# Minibinder design against bacterial inosine-5'-monophosphate dehydrogenase

Target sequence: MQSTTVKDWMKDLVVFINPDATVTEGLALMRHRYSDSLIIEKTSDNAAYGIVTSIDISDKIVAQGKNPAETKMRELMVSPVITVPLNMVIGECADLMLKHHIHHLPVADNSGNIVGMISSSDFLVVAEAMGTNFKERSLH

Starting binder sequence: MEENMTAAERRQYRFQKRVKAVREIMEQRAEEEGEPFDQELFERAVEYLRRQVQRQNRLAREVEEERRERRRGRGQ

Computed backbone of the complex, before any changes:
């Protein structure tokens, strides 16, 4: 098949966290799951999913001098999260990431459930195969 | 068809699809550029994809183990 889709390339183990968890708990979860992004769960007060990346946490905590043990994930999240459908072809997904300057994109099914996560690192092998020159050691 | 697979079987199936897609892209590029197929690059790409699947399978096992521990009351 010449066109593969987000379903074929996504990670299917999505890491969720409560918006009232501390940033310290979020960082620990990221390390524990080997993930540099977390999906922030919906609540009665927040009807949309959010997202937080490890880089966003580092930047916001350092730049603002916040105490991660006293800062909630909801305070740092980007919400509503932009998602992609399972059947989006990879090229379109890469274009969407470039357009929005996003490196992590949740995958939603037709019901709006988050069923996967795709990241720019998942595209390294595609970009290399297409002749785009990323650092070769990242494929090792 | 994926509906009848375990999660691990589904990851393996999708890995094979990704490997096929990479091969096809590289074959097309080699043809368009008049260059030989870069077998070394292909093999590195396959190894990268394999490591991703192995990591996902390991994480899935860890999550299931933690769920069992919570049901037994440990760590509450």
């Amino acid at each position: 098949m010449q066109s593969t889709t987000v379903k074929d390339w996504m990670k299917d183990l999505v890491v969720f966290i409560n918006p009232d968890a501390t940033v310290t708990e979020g960082l620990a979860l990221m390390r524990h799951r080997y993930s540099d992004s977390l999906i922030i769960e919906k609540t009665s007060d927040n009807a949309a999913y959010g997202i937080v990346t490890s880089i966003d946490i580092s930047d916001k905590i350092v730049a603002q001098g916040k105490n991660p043990a006293e800062t909630k994930m909801r305070e740092l999240m980007v919400s509503p999260v932009i998602t992609v459908p399972l059947n989006m072809v990879i090229g379109e997904c890469a274009d969407l990431m470039l357009k929005h300057h996003i490196h992590h994109l949740p995958v939603a099914d037709n019901s709006g459930n988050i069923v996967g996560m795709i990241s720019s690192s998942d595209f390294l092998v595609v970009a290399e195969a297409m002749g785009t020159n990323f650092k070769e050691r990242s494929l090792h | 068809m994926e509906e009848n697979m375990t999660a691990a079987e589904r990851r393996q199936y999708r890995f094979q699809k990704r490997v096929k897609a990479v091969r096809e892209i590289m074959e097309q590029r080699a043809e368009e550029e008049g260059e030989p197929f870069d077998q070394e690059l292909f093999e590195r790409a396959v190894e990268y994809l394999r490591r991703q699947v192995q990591r996902q399978n390991r994480l899935a096992r860890e999550v299931e183990e933690e769920r069992r521990e919570r049901r037994r009351g440990r760590g509450q």

All structures and binding effects here are computed predictions, and experiments might show something different.

## The target's Asp8 to Asp12 stretch

The first candidate swaps binder Arg10 to Glu, Arg18 to Leu and Gln56 to Arg, for a large predicted loss against the starting design, which remains the reference. In the reference, Arg18 hydrogen-bonds to the backbone of target Asp8 and lies against target Trp9, Gln56 rests on target Lys11, and Arg10 grazes target Asp12. The candidate cannot be placed reliably on the target. Leucine's side chain cannot donate a hydrogen bond, which may contribute, but no swap is tested alone.

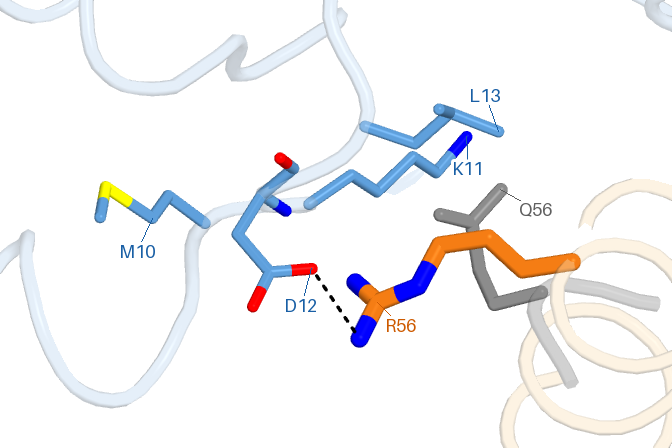
Binder Gln56 to Arg, with the old side chain in gray, the new one in orange, and target Met10, Lys11, Asp12 and Leu13 in blue. Only one of the repeated predictions is pictured each time, with dashes for its possible hydrogen bonds; some don't hold up in repeat predictions, and the text doesn't count them.

Changing binder Arg11 to Gln and Gln52 to Asn is expected to reduce affinity sharply. Arg11 forms a salt bridge with target Asp12, whereas neutral Gln11 holds no lasting contact. The shorter Asn52 keeps only a faint touch on target Asp122. Binder Arg14 picks up a bridge to Asp12, but this apparently fails to compensate, and binder Glu2 loses its own bridge to target Lys7.

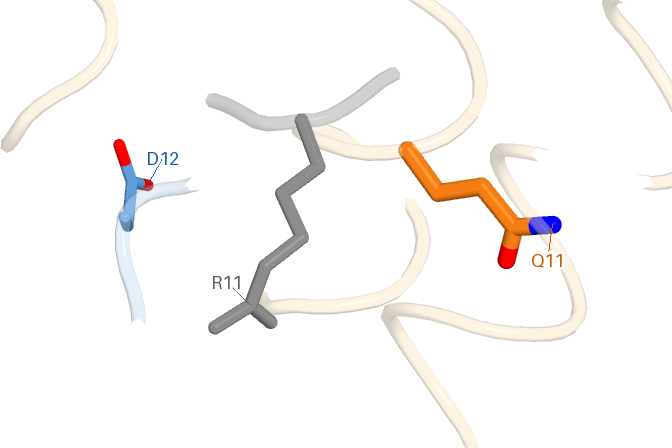
Binder Arg11 to Gln beside target Asp12.

With binder Arg44 to Phe, Leu49 to Tyr and Ala60 to Val, all in helix 2, the result is a large predicted loss. Of the original residues only Leu49 is well engaged, sitting against target Trp9 and Val125. A bigger side chain with a polar tip may fit that hydrophobic spot poorly, though there is no trustworthy model of the complex to confirm it.

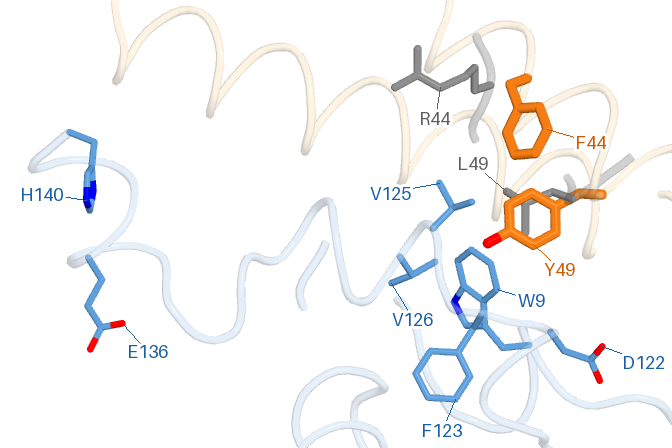
Binder Leu49 to Tyr and Arg44 to Phe, with target Trp9, Val125 and Glu136.

## Around target His32 and Ala129

A large predicted loss follows from binder Arg55 to Lys, Glu62 to Phe and Glu66 to Asn. Glu66 hydrogen-bonds to target His32 and pairs with target Arg33, and the shorter, uncharged Asn66 does neither. Lys55 now meets target Tyr34, and Phe62 meets target Leu29 and His32. However, the binder shifts and helix 1 gives up some packing, so the new contacts may come at the expense of the overall fit.

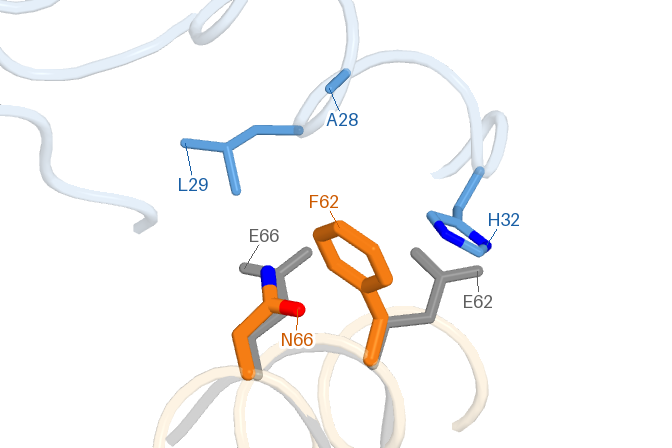
Binder Glu66 to Asn and Glu62 to Phe near target Leu29 and His32, with the old binder overlaid on the new pose.

Swapping binder Glu2 to Arg, Ala21 to Asn and Met26 to Phe is expected to reduce affinity greatly. The original residues contact target Lys7, Thr4 and Ala129, respectively, and the candidate has no dependable bound arrangement. Arg2 would replace a salt bridge with two like charges, a plausible cost that cannot be separated from the helix 1 swaps.

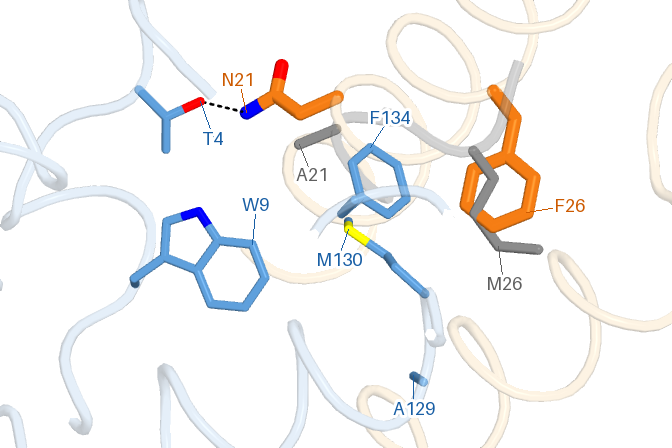
Binder Ala21 to Asn and Met26 to Phe, with target Thr4, Trp9 and Ala129.

Binder Arg29 to His together with Val63 to Glu gives a large predicted loss. In the reference, Arg29 lies against target Gly131 and Val63 against target Arg33. Glutamate might seem a natural partner for that arginine, but no reliable complex emerges to show a pairing. Histidine's shorter reach or the removal of valine's nonpolar surface could be responsible.

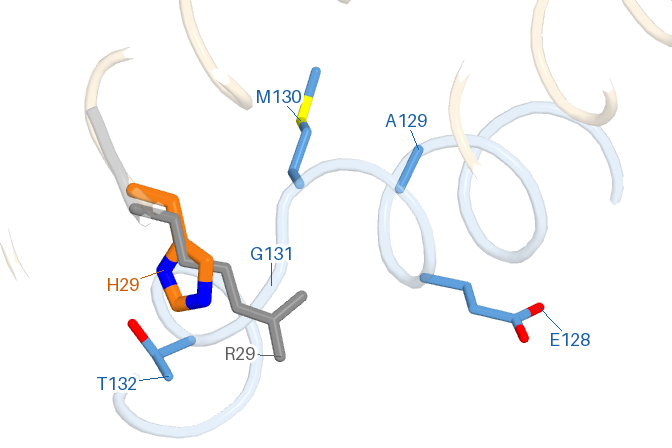
Binder Arg29 to His beside target Met130, Gly131 and Thr132.

Predicted affinity is essentially unchanged by binder Arg44 to Lys and Glu62 to Leu, and the swaps are not kept. Neither residue at position 44 engages the target steadily, and Leu62 only brushes target His32. Binder Leu59 loses contact with target Tyr34, and binder Glu66 loses its salt bridge to target Arg33, suggesting that neither interaction is essential.

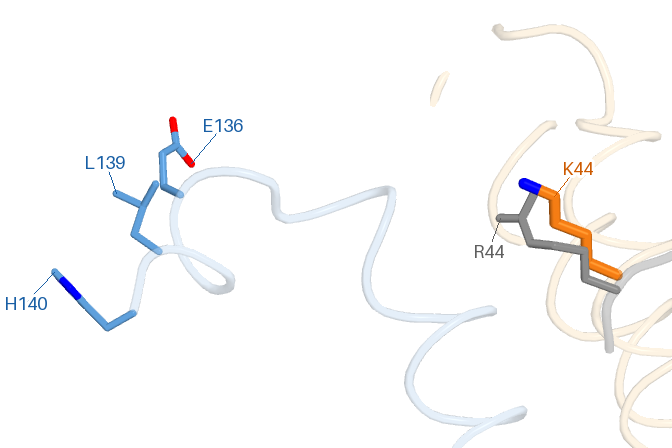
Binder Arg44 to Lys, with target Glu136, Leu139 and His140.

## The middle of the binder's helices

The candidate carrying binder Lys20 to Gln, Ala21 to Leu and Arg55 to Lys shows a large predicted loss. In the reference, Lys20 skims target Met1, Ala21 rests on target Thr4, and Arg55 has no stable partner. These modest contacts do not explain the result, and the candidate's placement is too uncertain to interpret.

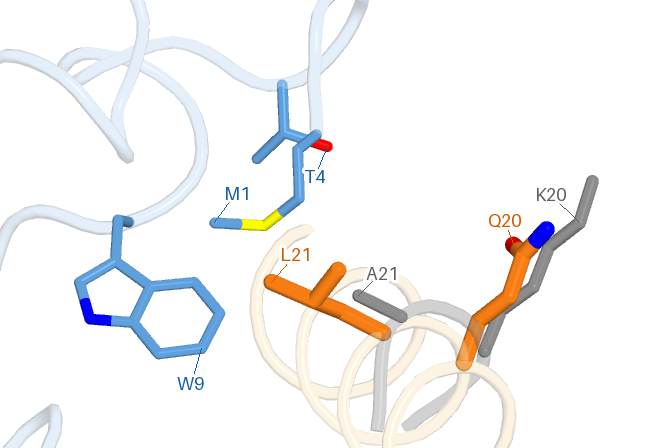
Binder Ala21 to Leu and Lys20 to Gln, with target Met1, Thr4 and Trp9.

Binder Ala45 to Asp and Gln56 to Glu leave expected affinity about level, so the reference stands. Asp45 makes fuller contact with target Val125 than alanine does, but sits near target Glu128. Glu56 gives up the packing on target Lys11 and approaches target Asp12. These like-charge pairings may be offset by a new salt bridge from binder Arg14 to Asp12 and a hydrogen bond from binder Arg18 to the backbone of target Met10.

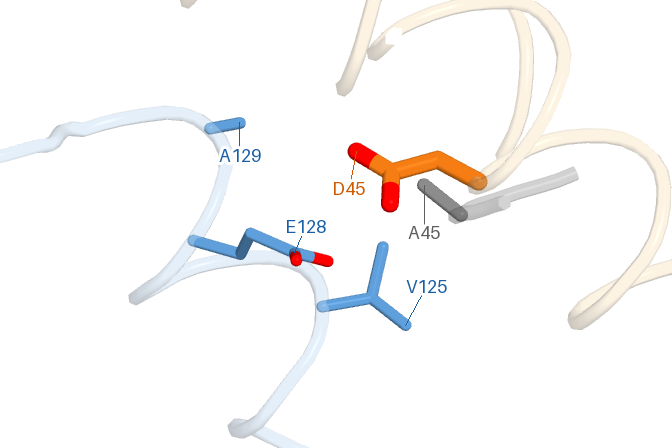
Binder Ala45 to Asp beside target Val125, Glu128 and Ala129.

Two charge reversals, binder Glu24 to Arg and Arg44 to Glu, produce a predicted loss. Glu24 hydrogen-bonds to the backbone of target Met1, while Arg24 merely grazes target Gln2. Position 44 still has no steady contact. The missing bond may account for the decline, even though binder Arg18 gains one to the backbone of target Met10.

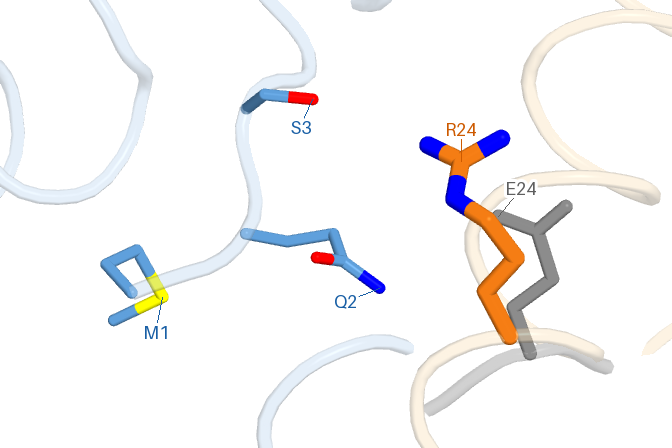
Binder Glu24 to Arg beside target Met1, Gln2 and Ser3.

Together, binder Lys17 to Glu, Ala45 to Ile and Leu59 to Ile are expected to reduce affinity substantially. Lys17 forms a salt bridge with target Asp8, and Glu17 puts a negative charge against that same acid, a likely penalty. Ile45 adds packing on target Val125 and Ala129, while Ile59 keeps target Tyr34 but loses target Arg33. The binder also shifts, which further obscures each swap's share.

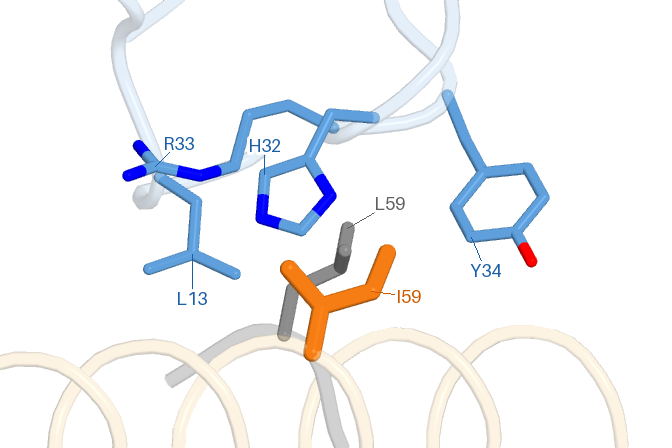
Binder Leu59 to Ile among target Leu13, His32, Arg33 and Tyr34.

Binder Ala21 to Tyr with Ile25 to Leu gives a predicted gain, and this candidate becomes the reference. Where alanine reaches only target Thr4, the tyrosine also spans target Met1, Ile90 and Val126. Leu25, one helical turn away, keeps target Met130 and trades target Ala129 for Met1. The broad ring probably covers nonpolar surface that alanine leaves open, although the gain belongs to the pair.

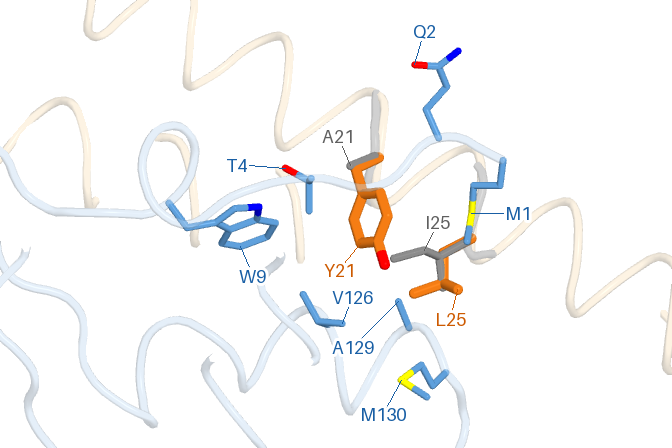
Binder Ala21 to Tyr and Ile25 to Leu, with target Met1, Thr4, Val126 and Met130.

## Target Leu13 and the target's N terminus

Swapping binder Ala60 to Pro and Val63 to Ile brings a large predicted loss against the new reference. Both new residues sit against target Leu13, which Ala60 only brushes, and Ile63 retains valine's contact with target Arg33. The added packing does not explain the outcome. Proline lacks a backbone amide hydrogen and may distort helix 2, and binder Arg18 also loses packing on target Asp8.

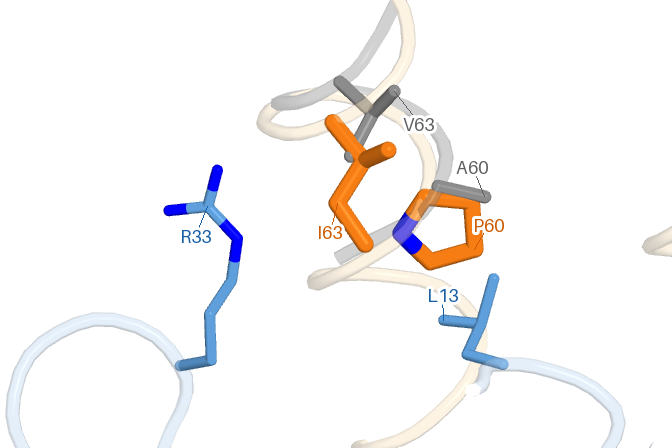
Binder Val63 to Ile and Ala60 to Pro, with target Leu13 and Arg33.

Binder Tyr21 to Arg and Val22 to Ala are expected to reduce affinity greatly. Tyr21 covers a largely nonpolar patch that includes target Ile90 and Val126, and Val22 lightly touches target Trp9 and Ala129. No convincing complex is predicted for the candidate, but a flexible, charged side chain seems a poor substitute for the ring on that surface.

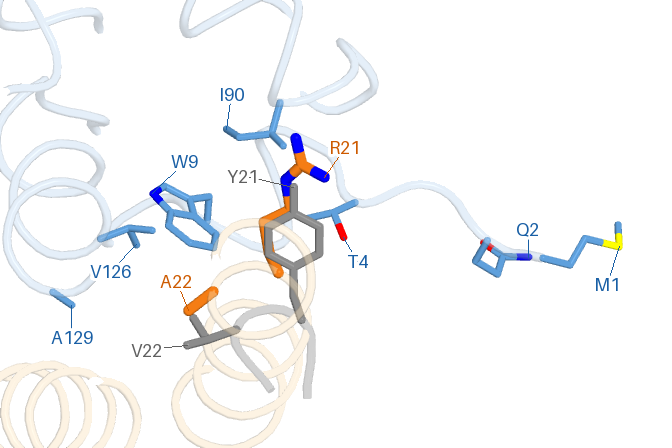
Binder Tyr21 to Arg and Val22 to Ala, with target Thr4, Trp9, Ile90 and Val126.

For binder Arg11 to Ile, Glu24 to Tyr and Arg29 to Gln, the outcome is a large predicted loss. Tyr24 lies more fully against target Met1, and Gln29 adds a hydrogen bond to the backbone of target Met130. However, Ile11 cannot keep the salt bridge to target Asp12. Although binder Arg10 takes that over, binder Glu2 loses its bridge to target Lys7 and binder Arg18 its bond to target Asp8. As with the earlier Gln11, a neighboring arginine appears not to make up for Arg11.

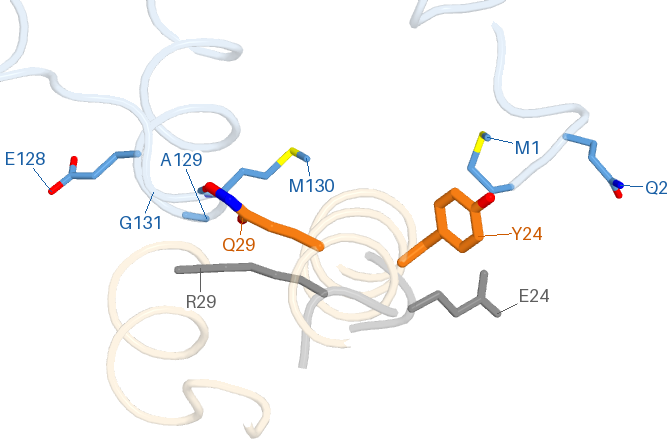
Binder Arg29 to Gln and Glu24 to Tyr, with target Met1, Gln2 and Met130.

## Around target Asp122 and Met130

Changing binder Ala7 to Pro, Gln56 to Arg and Arg70 to Glu is expected to enhance affinity, and all three swaps pass into the reference. Positions 7 and 70 make no lasting target contact before or after. Arg56 keeps glutamine's packing on target Lys11, despite their like charges, and adds a salt bridge to target Asp122 and hydrogen bonds to the backbones of target Trp9 and Met10. Binder Gln52 also bonds to the Asp122 backbone. This network plausibly contributes, though no swap is isolated. Arg56 appears in the first candidate too, so its companion swaps or the surrounding sequence probably matter.

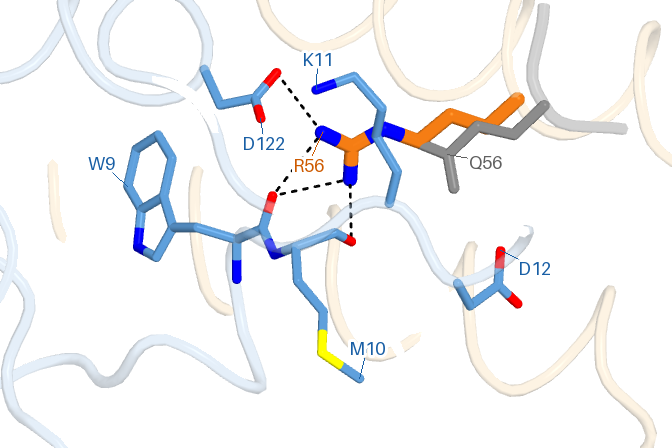
Binder Gln56 to Arg among target Trp9, Met10, Lys11 and Asp122.

A large predicted loss accompanies binder Glu24 to Met, Met26 to Val and Glu35 to Lys. The swapped positions' contacts offer little explanation: 24 still meets target Met1, 26 still meets target Ala129, and loop position 35 has no steady partner. Elsewhere, binder Leu25 and Arg56 gain contacts, while binder Arg14 leaves target Lys7 and Asp8, and binder Tyr21 leaves Met1. Beta-branched valine favors helices less than methionine does and may unsettle helix 1.

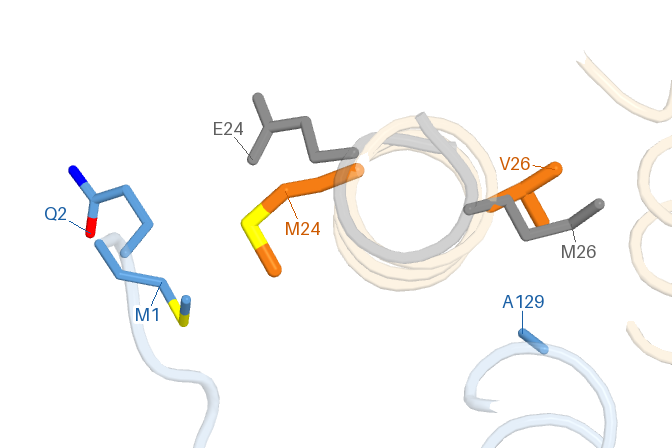
Binder Glu24 to Met and Met26 to Val, with target Met1, Gln2 and Ala129.

Pairing binder Glu24 to Met with Arg29 to Ala is expected to reduce affinity sharply. In the reference, Glu24 rests on target Met1, while Arg29 lies along target Met130 and hydrogen-bonds to its backbone. Alanine has neither that reach nor a side-chain donor. The candidate's position is unresolved, however, and Met24 is shared with the previous candidate, so either swap could be at fault.

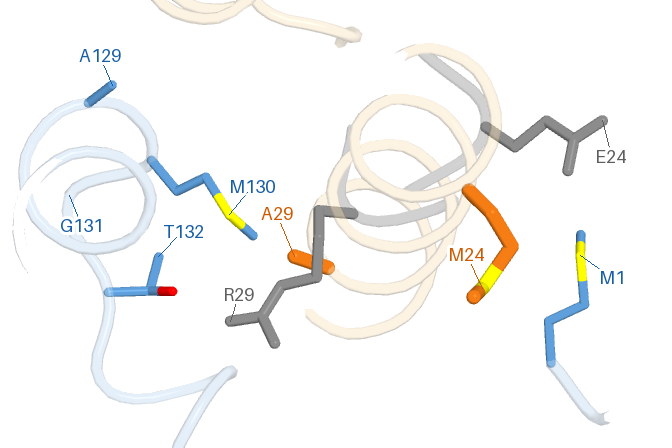
Binder Arg29 to Ala and Glu24 to Met, with target Met1, Met130 and Gly131.

Binder Arg44 to Leu, Arg56 to Lys and Glu66 to Ala give a large predicted loss. With no reliable complex to inspect, the reasons are tentative. Lysine keeps the charge of Arg56 but lacks the branched guanidinium group suited to engaging target Asp122 and the target's Trp9 and Met10 backbones at once. Ala66 cannot reproduce glutamate's polar contacts with target His32 and Arg33, while Arg44 has no steady contact to lose.

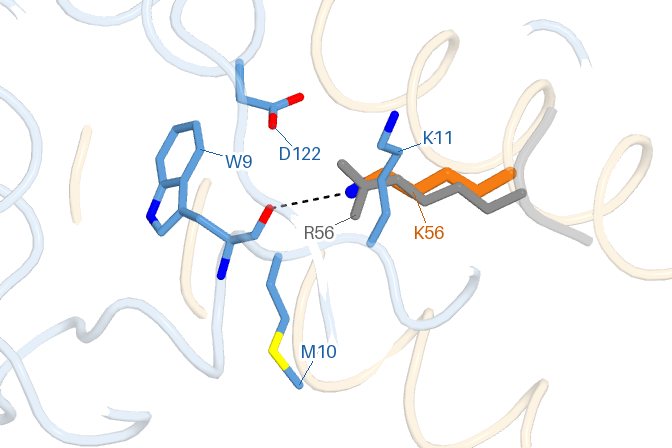
Binder Arg56 to Lys among target Trp9, Met10, Lys11 and Asp122.

## The whole interface

The best design overall carries binder Ala7 to Pro, Ala21 to Tyr, Ile25 to Leu, Gln56 to Arg and Arg70 to Glu. It shows a large predicted gain over the start, with a confidently modelled interface.

Final binder sequence: MEENMTPAERRQYRFQKRVKYVRELMEQRAEEEGEPFDQELFERAVEYLRRQVQRRNRLAREVEEERREERRGRGQ

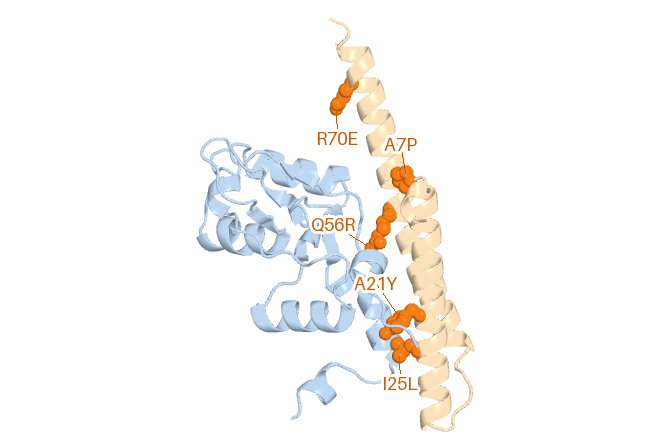
The final complex, with the target in pale blue, the binder in pale orange, and side chains that differ from the start as orange spheres.

On binder helix 1, the predictions favor long, positive side chains facing target Asp8 and Asp12: Arg11 and Lys17 for salt bridges, Arg18 for a backbone hydrogen bond, and Arg14 for packing. Farther along, they favor aromatic Tyr21 with hydrophobic Leu25 and Met26, which together cover target Met1, Thr4, Val126, Ala129 and Met130. Binder Glu24 and Arg29 border this patch, and every candidate replacing either shows a predicted loss.

On binder helix 2, the favored design holds Tyr48 and Leu49 against target Val125, and uses Arg56 to link target Asp122 with the target's Trp9 and Met10 backbones. Aliphatic binder residues at 59 and 63 cover target Leu13 and Arg33, and binder Glu66 hydrogen-bonds to target His32.

Because the swaps come in groups, rules for single positions remain inferences. The predictions argue against removing the binder's positive charges opposite the target's acids, putting a charge at binder position 21, enlarging Leu49, or placing proline within helix 2. They favor added packing where the established polar contacts and the shape of the helices are preserved.